Side-chain replacements in a minibinder against a Chryseobacterium M23 peptidase domain protein

A lysine on an exposed strand marked the binding site of the target, a peptidase M23 domain-containing protein from an unclassified Chryseobacterium. It offered a charged tip and a long aliphatic stem beside a patch of nonpolar and aromatic residues. All structures were computed, and every statement about binding is a prediction from a modelled interface rather than a measurement.

Target sequence: MRNCFCDTHSSSNTLRKYYNPNHSLSISSKKSKVFSLSDGIVSKIIKNGNSNSIVIKSDSLFFIYSNIVNIPKKIIPQQLIKKNEIIGKGSFSNKNYSIEVQIYKGIELLPDITEYIKCSYYSK

Starting binder sequence: MKLPDTFTVEELAKFYKELREEFKKQNPGKKFSDIEIREALSEIDEEDAPPIEILINKFIEEIEKEIN

Co-folded model of the target and the binder:
């Protein structure tokens, strides 16, 4: 059987996923690094104090990564991004690093995005 | 009247307010719901930029975090 990996954080047995009322996926890990889920292009960077959001366009989809800190210098608008490229670090709280992920198709927020990241569970 | 590619939530709030005011100037005497205005503004989106509605939703989310 062929396994695949999709991971916004370094691999961890403590990875947790939560859905909230806004259909965003909360991802928590002991590891700080955040990896892009897709090939794409950096569309927008939204600053809010010490917390940032990165919008990456991938074909017809917009991936929105929230609670990002320490964005690498090369991650700027219009930058081409490869799947698994580091795009920053999660925010640290309660002994874990965490981010939120949303995926839009047009103006519609996709209700279940676990298929984009569940590949990272199976090969361990 | 263009939103830069890197911006703060405060800049987004100001940009959205200015877009709504400009839309009303171009359509005097007409009454539009907030939904109709947002849909019309979404059609002006730049190449590779997300629809403005997505950015507005993100702004609302960030404001709501501050409240509770």
């Amino acid at each position: 059987m062929r396994n695949c990996f999709c991971d916004t954080h370094s691999s961890s047995n403590t990875l947790r996923k939560y859905y909230n009322p806004n259909h965003s996926l909360s991802i928590s890990s002991k590891k700080s690094k955040v990896f892009s889920l897709s090939d794409g292009i950096v569309s927008k960077i939204i600053k809010n104090g010490n917390s940032n959001s990165i919008v990456i366009k991938s074909d017809s989809l917009f991936f929105i990564y929230s609670n990002i800190v320490n964005i690498p210098k090369k991650i700027i608008p219009q930058q081409l991004i490869k799947k698994n490229e580091i795009i920053g670090k999660g925010s640290f709280s309660n002994k874990n690093y965490s981010i939120e992920v949303q995926i839009y198709k047009g103006i519609e927020l996709l209700p279940d995005i676990t298929e984009y990241i569940k590949c990272s569970y199976y090969s361990k | 009247m263009k939103l830069p590619d890197t911006f703060t939530v405060e800049e987004l709030a100001k940009f959205y307010k200015e877009l709504r005011e400009e839309f009303k100037k171009q359509n005097p005497g007409k009454k539009f719901s907030d939904i109709e205005i947002r849909e019309a503004l979404s059609e002006i989106d730049e190449e590779d930029a997300p629809p403005i509605e997505i950015l507005i939703n993100k702004f609302i989310e960030e404001i709501e975090k501050e409240i509770n």

The 68-residue binder paired a short strand with the backbone of target Ile45 and Lys47, next to that lysine, Lys44. Its third helix lay across target Phe62, Tyr104 and Ile107. Each variant was made from, and compared with, the best design so far, termed the reference.

The first variant changed binder Pro4 to Ala and Phe7 to His. Pro4 had grazed target Lys44, while Phe7 had rested on Lys44 and Ile46 and made backbone hydrogen bonds with Ile45 and Lys47. The modelled interaction became much weaker. No reliable pose emerged, possibly because histidine covered the nonpolar surface poorly, although neither replacement was tested alone.

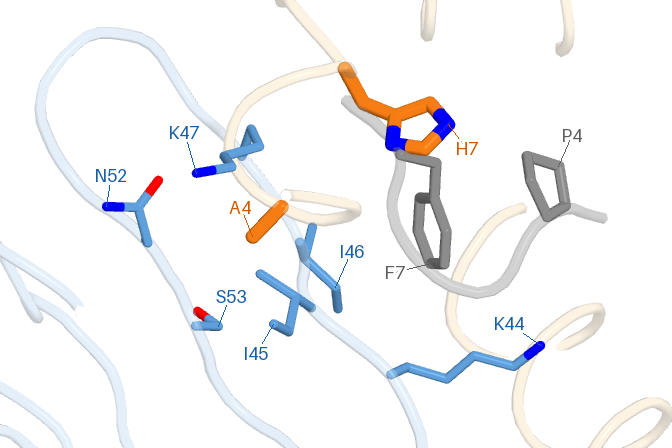
Phe7 to His and Pro4 to Ala, overlaid on the reference pose near target Lys44 and Ile46, with old side chains gray, new ones orange and target residues blue. Throughout, dashed lines are the polar contacts of just the one model drawn; the discussion ignores those that don't recur across predictions.

Thr6 to Asp altered a binder strand residue that lay against target Ile45 and Lys47. It was expected to reduce affinity greatly. The binder could not be placed with confidence, perhaps because aspartate supports a strand much less well than β-branched threonine.

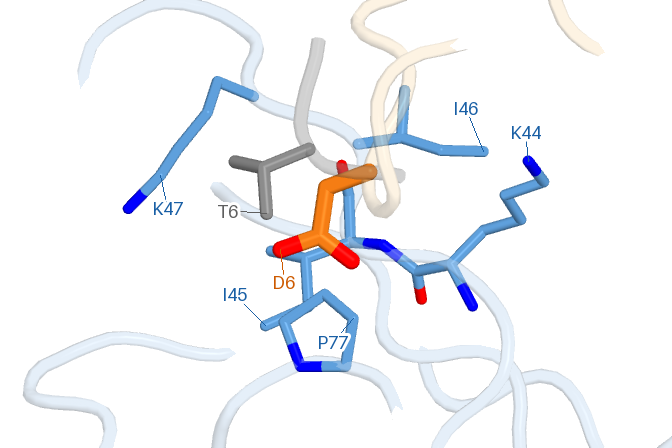
Thr6 to Asp, overlaid on the reference pose beside target Ile45, Lys47 and Pro77.

Binder Thr8 to Tyr was combined with Lys65 to Phe. The threonine had brushed target Lys47, and the lysine had hydrogen-bonded to target Asn67. The modelled interaction weakened sharply. Without a dependable pose, added bulk could not be distinguished from the lost polar group as a cause.

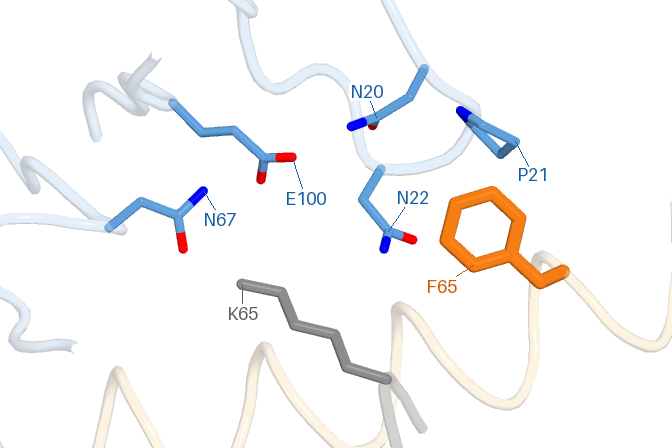
Lys65 to Phe, overlaid on the reference pose near target Asn67 and Glu100.

Asp48 to Val replaced a binder loop residue that had a backbone hydrogen bond to target Ser43 and a salt bridge with Lys57. Predicted affinity was essentially unchanged, and the reference was retained. Valine only skimmed the target, while the third helix gained packing and lost hydrogen bonds, so the changes may have offset one another.

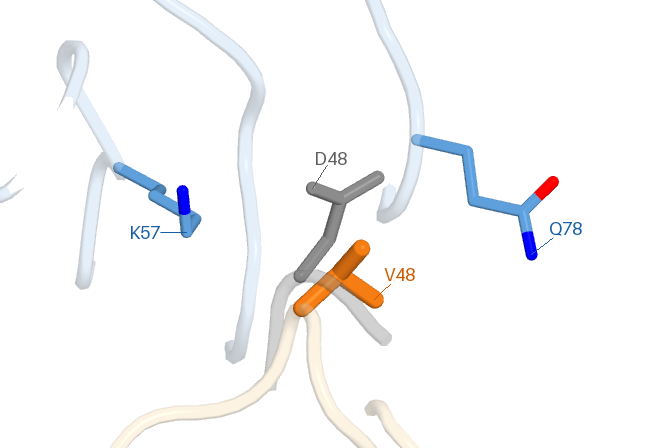
Asp48 to Val, with target Lys57 and Gln78.

Binder Lys24 to Leu was paired with Glu46 to Lys. Lys24 had no lasting target contact, whereas Glu46 had formed a salt bridge with target Lys44. The modelled interaction became stronger, and this variant became the reference. Neither new residue engaged the target steadily, but binder Pro50, Ile54 and Lys58 gained packing against target Val55, Ile107 and Ile64, respectively, as some strand and loop contacts lapsed. The benefit was probably indirect and could not be assigned to either replacement.

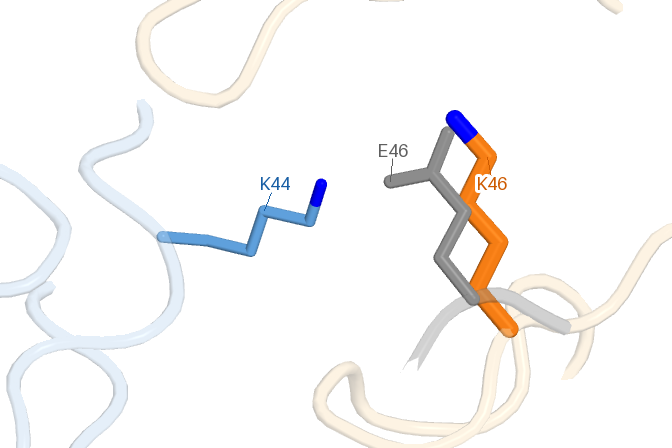
Glu46 to Lys, with target Lys44.

In the next variant, binder Val9 to Ile accompanied Ile52 to Leu. Val9 had bonded to the backbone of target Lys47 and touched Asn48, while Ile52 had no steady partner on the target. The pair was expected to reduce affinity. Ile9 added contact with target Ile46, but binder Ile54 lost target Ile107, and binder Lys58 lost Ile64 and Gln102. These helix losses may have outweighed the gains.

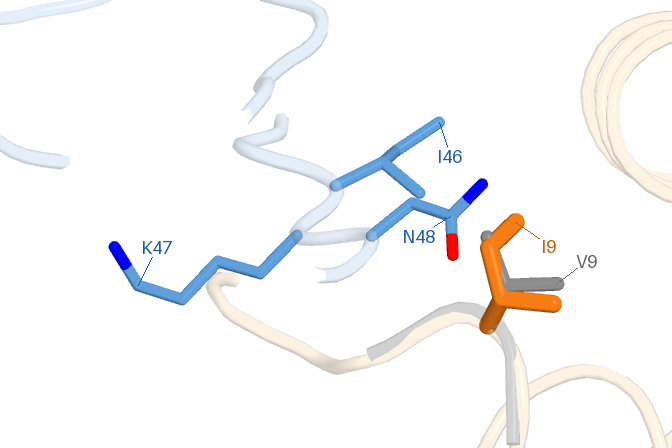
Val9 to Ile, with target Ile46, Lys47 and Asn48.

Glu47 to Tyr changed a binder loop residue in marginal contact with target Lys57. The modelled interaction grew weaker. Tyrosine found no stable partner, and contacts elsewhere were only gained, leaving the result unexplained.

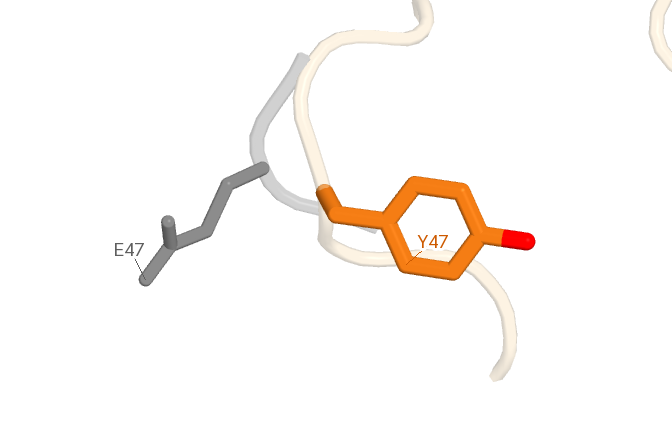
Glu47 to Tyr, with no target residue near enough to be drawn.

Binder Asp5 to Thr was made together with Glu53 to Lys. Asp5 had formed a salt bridge with target Lys44, paired with the Ile45 backbone and touched Pro77; Glu53 had just reached target Ile107. A large reduction in affinity was expected. No credible pose was found, which could reflect the missing salt bridge, the charge reversal on the helix, or both.

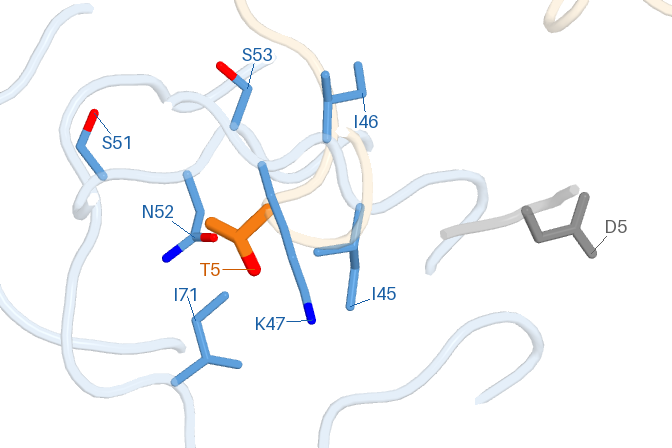
Asp5 to Thr, overlaid on the reference pose with target Ile45, Ile46 and Lys47.

Ala49 to Asp placed a charge where the binder had lightly touched target Ser43, Lys44 and Phe62. The modelled interaction weakened. Aspartate formed a salt bridge with Lys44, but binder Ile54, Lys58 and Phe59 lost their respective contacts with target Ile107, Gln102 and Ile46. The new ion pair may have come at the cost of helix fit.

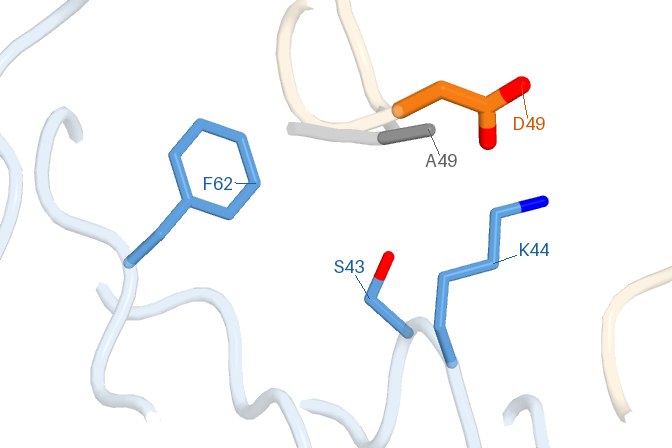
Ala49 to Asp, with target Ser43, Lys44 and Phe62.

Binder Val9 to Leu was combined with Pro50 to Glu. Val9 had contacted target Lys47 and Asn48, and Pro50 had sat against target Lys44, Val55 and Phe62. The pair was expected to enhance affinity, and both replacements entered the reference. Leu9 kept the valine's contacts, Glu50 lay against target Phe62 and Ile107, and binder Pro51 exchanged Ile107 for Lys44 and Phe62. The start of the helix may have seated better, though the two contributions were not separated.

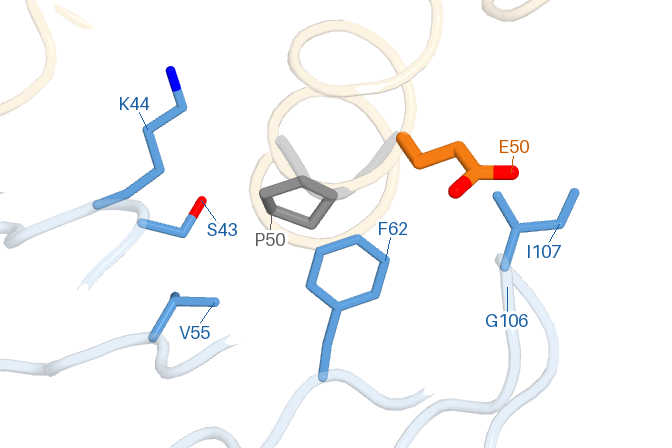
Pro50 to Glu, with target Lys44, Val55, Phe62 and Ile107.

Pro51 to Leu and Phe59 to Val altered both ends of the binder's contact helix. Pro51 had rested on target Lys44 and Phe62, and Phe59 on target Ile46. The modelled interaction became weaker. Leu51 kept the proline's partners, but Val59 made no steady contact, and binder Leu55 lost target Lys44 and Val55. Reduced nonpolar coverage was a plausible cause.

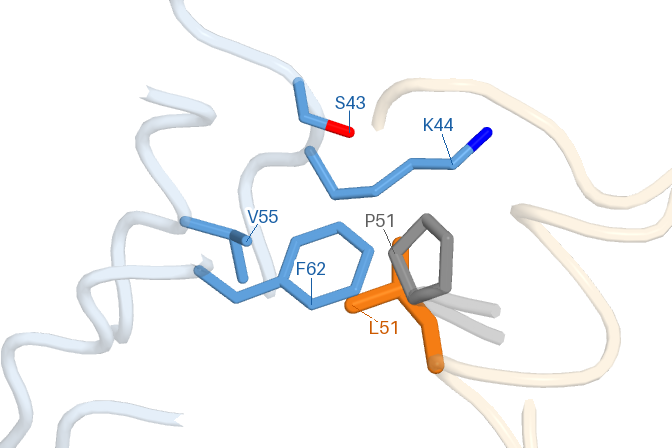
Pro51 to Leu, with target Lys44, Val55 and Phe62.

Binder Pro51 to Glu changed the same contact with target Lys44 and Phe62 on its own. It was expected to reduce affinity severely. No reliable pose remained, suggesting that a carboxylate was poorly tolerated between the lysine stem and the aromatic ring.

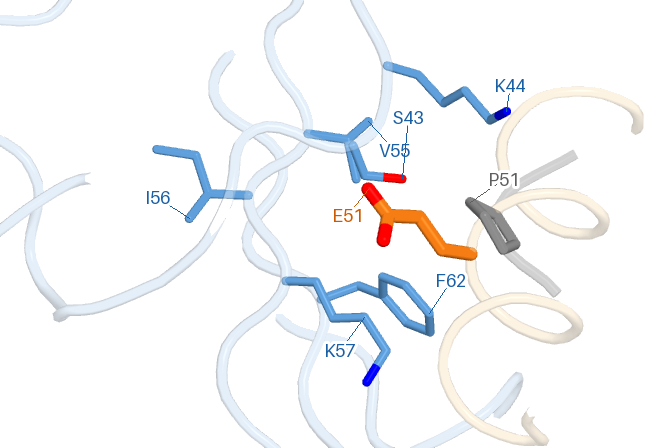
Pro51 to Glu, overlaid on the reference pose near target Lys44, Val55 and Phe62.

Thr6 to Val and Phe7 to Tyr modified the binder strand, where Thr6 had touched target Ile45 and Lys47 and Phe7 had covered Lys44 and Ile46. The modelled interaction became far weaker. Backbone pairing persisted and Val6 added target Pro77, but Tyr7 no longer lay against Lys44. The added hydroxyl may have fitted poorly, although an effect of valine was not excluded.

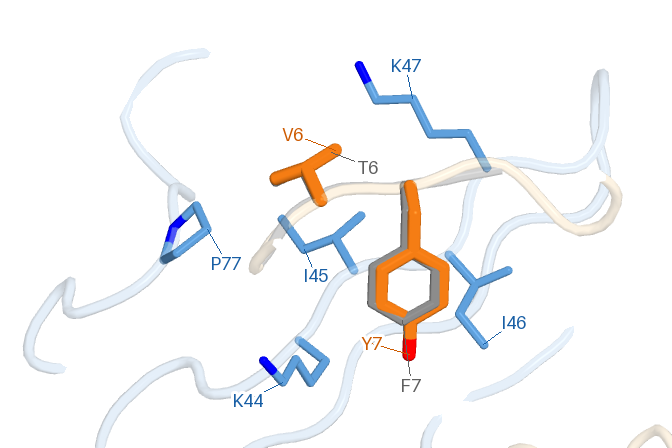
Phe7 to Tyr and Thr6 to Val, with target Lys44 through Lys47 and Pro77.

Binder Thr6 to Leu was then paired with Phe7 to Tyr, at the same contacts along target Lys44 through Lys47. This was expected to reduce affinity greatly, and no trustworthy pose was obtained. Since the valine version had retained a pose, β-branching at binder position 6 may have helped to hold the strand.

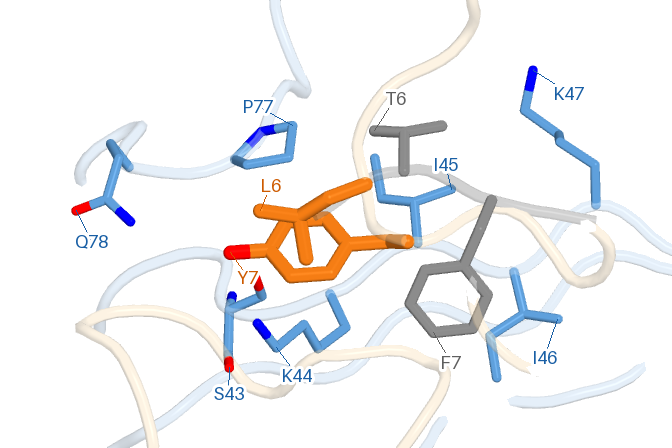
Phe7 to Tyr and Thr6 to Leu, overlaid on the reference pose along target Lys44 through Lys47.

Binder Glu50 to Tyr came with Phe59 to Leu. Glu50 had leaned on target Phe62 and Ile107, and Phe59 on target Ile46. The modelled interaction weakened substantially. The pose shifted, with Tyr50 against target Lys44 and Phe62 and Leu59 lacking steady contact, while binder Asp48, Pro51 and Leu55 lost interactions with Lys44. Tyrosine may have displaced these neighbours, and leucine may have been too short to reach Ile46.

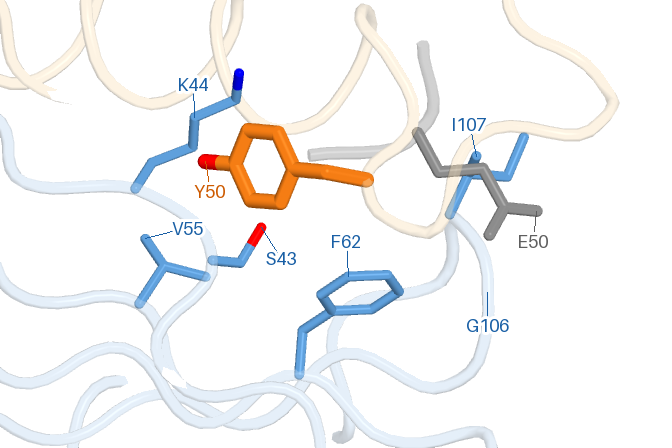
Glu50 to Tyr, with target Lys44, Phe62 and Ile107.

Ile54 to Thr replaced a binder residue nestled among target Phe62, Tyr104 and Ile107. A large loss of affinity was expected. Threonine kept Tyr104 and hydrogen-bonded to the backbone of target Gly106, but lost Phe62 and Ile107. The polar bond apparently did not compensate for the hydrophobic packing.

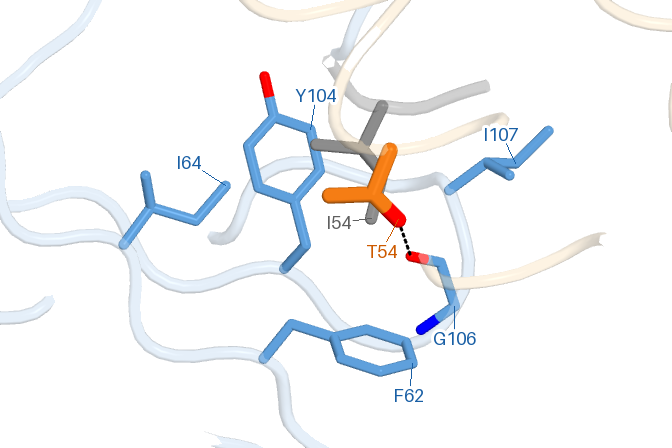
Ile54 to Thr, with target Phe62, Tyr104, Gly106 and Ile107.

Phe7 to Leu and Leu9 to Phe exchanged two binder side chains. Both residues had paired with the target backbone, with Phe7 over target Lys44 and Ile46 and Leu9 against Asn48. The modelled interaction became much weaker. The binder had no well-defined placement, suggesting that the shape at each position mattered beyond overall hydrophobicity.

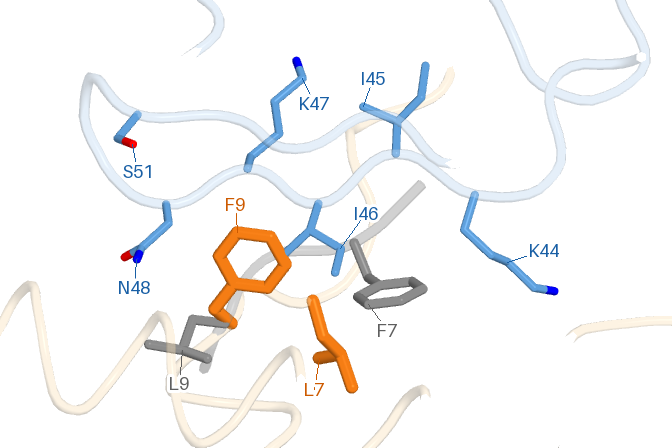
Phe7 to Leu and Leu9 to Phe, overlaid on the reference pose near target Lys44, Ile46 and Asn48.

Binder Phe7 to Tyr was also combined with Ile54 to Arg, altering contacts with target Lys44 and Ile46 and with Phe62, Tyr104 and Ile107, respectively. The pair was expected to reduce affinity sharply. No dependable pose resulted, plausibly because polar groups entered both nonpolar patches.

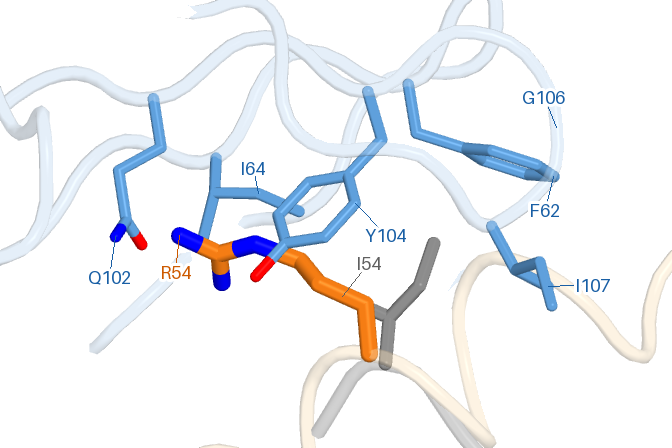
Ile54 to Arg, overlaid on the reference pose near target Phe62, Tyr104 and Ile107.

Pro51 to Val revisited the binder residue lying on target Lys44 and Phe62. The modelled interaction became stronger, and the replacement was carried forward. Valine kept both partners, binder Asp48 gained packing against Lys44, and binder Glu53 lost target Ile107. A compact nonpolar side chain probably suited this space, consistent with the glutamate result; the larger leucine had been tested only alongside another replacement.

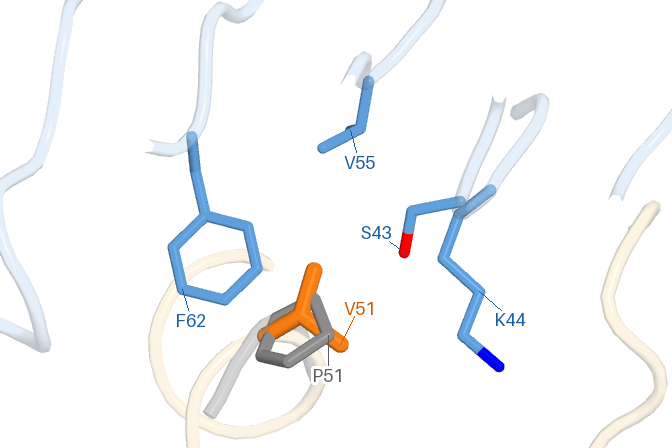
Pro51 to Val, with target Ser43, Lys44, Val55 and Phe62.

This variant was the best overall, with a modelled interaction far stronger than that of the starting binder. It carried Val9 to Leu, Lys24 to Leu, Glu46 to Lys, Pro50 to Glu and Pro51 to Val.

Final binder sequence: MKLPDTFTLEELAKFYKELREEFLKQNPGKKFSDIEIREALSEIDKEDAEVIEILINKFIEEIEKEIN

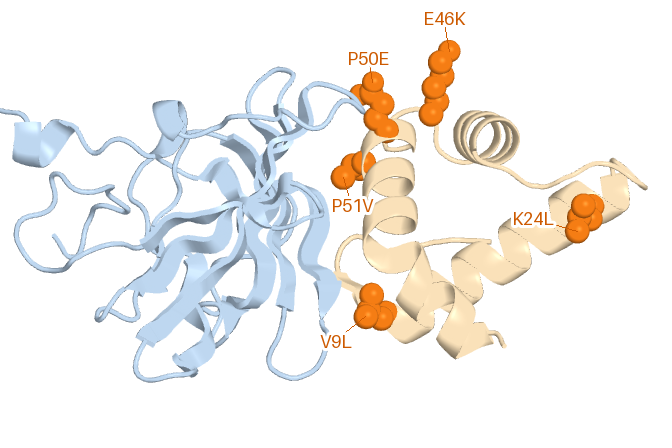
The final complex, with the target pale blue, the binder pale orange and side chains that differ from the start as orange spheres.

The predictions favored a binder that paired a strand with target Ile45 and Lys47 and covered the adjacent nonpolar surface with a helix. In and around the binder strand, they favored Asp5 near the charge of target Lys44, β-branched Thr6, Phe7 over target Lys44 and Ile46, and aliphatic Leu9. On the helix, they favored compact Val51 against target Lys44 and Phe62, hydrophobic Ile54 among target Phe62, Tyr104 and Ile107, and Phe59 reaching target Ile46. In the confidently modelled final interface, binder Asp48 and Leu55 also flanked target Lys44, binder Glu50 and Arg38 lay against target Ile107, and binder Lys58 hydrogen-bonded to target Ser66 and Gln102.

The predictions disfavored acidic residues at binder positions 6, 49 and 51, tyrosine at 47 and a polar residue at 54. Every variant that replaced binder Phe7 or shortened Phe59 also had lower predicted affinity, although each carried a second replacement. Preserving strand pairing and close nonpolar packing was generally favored over adding a salt bridge or hydrogen bond at their expense.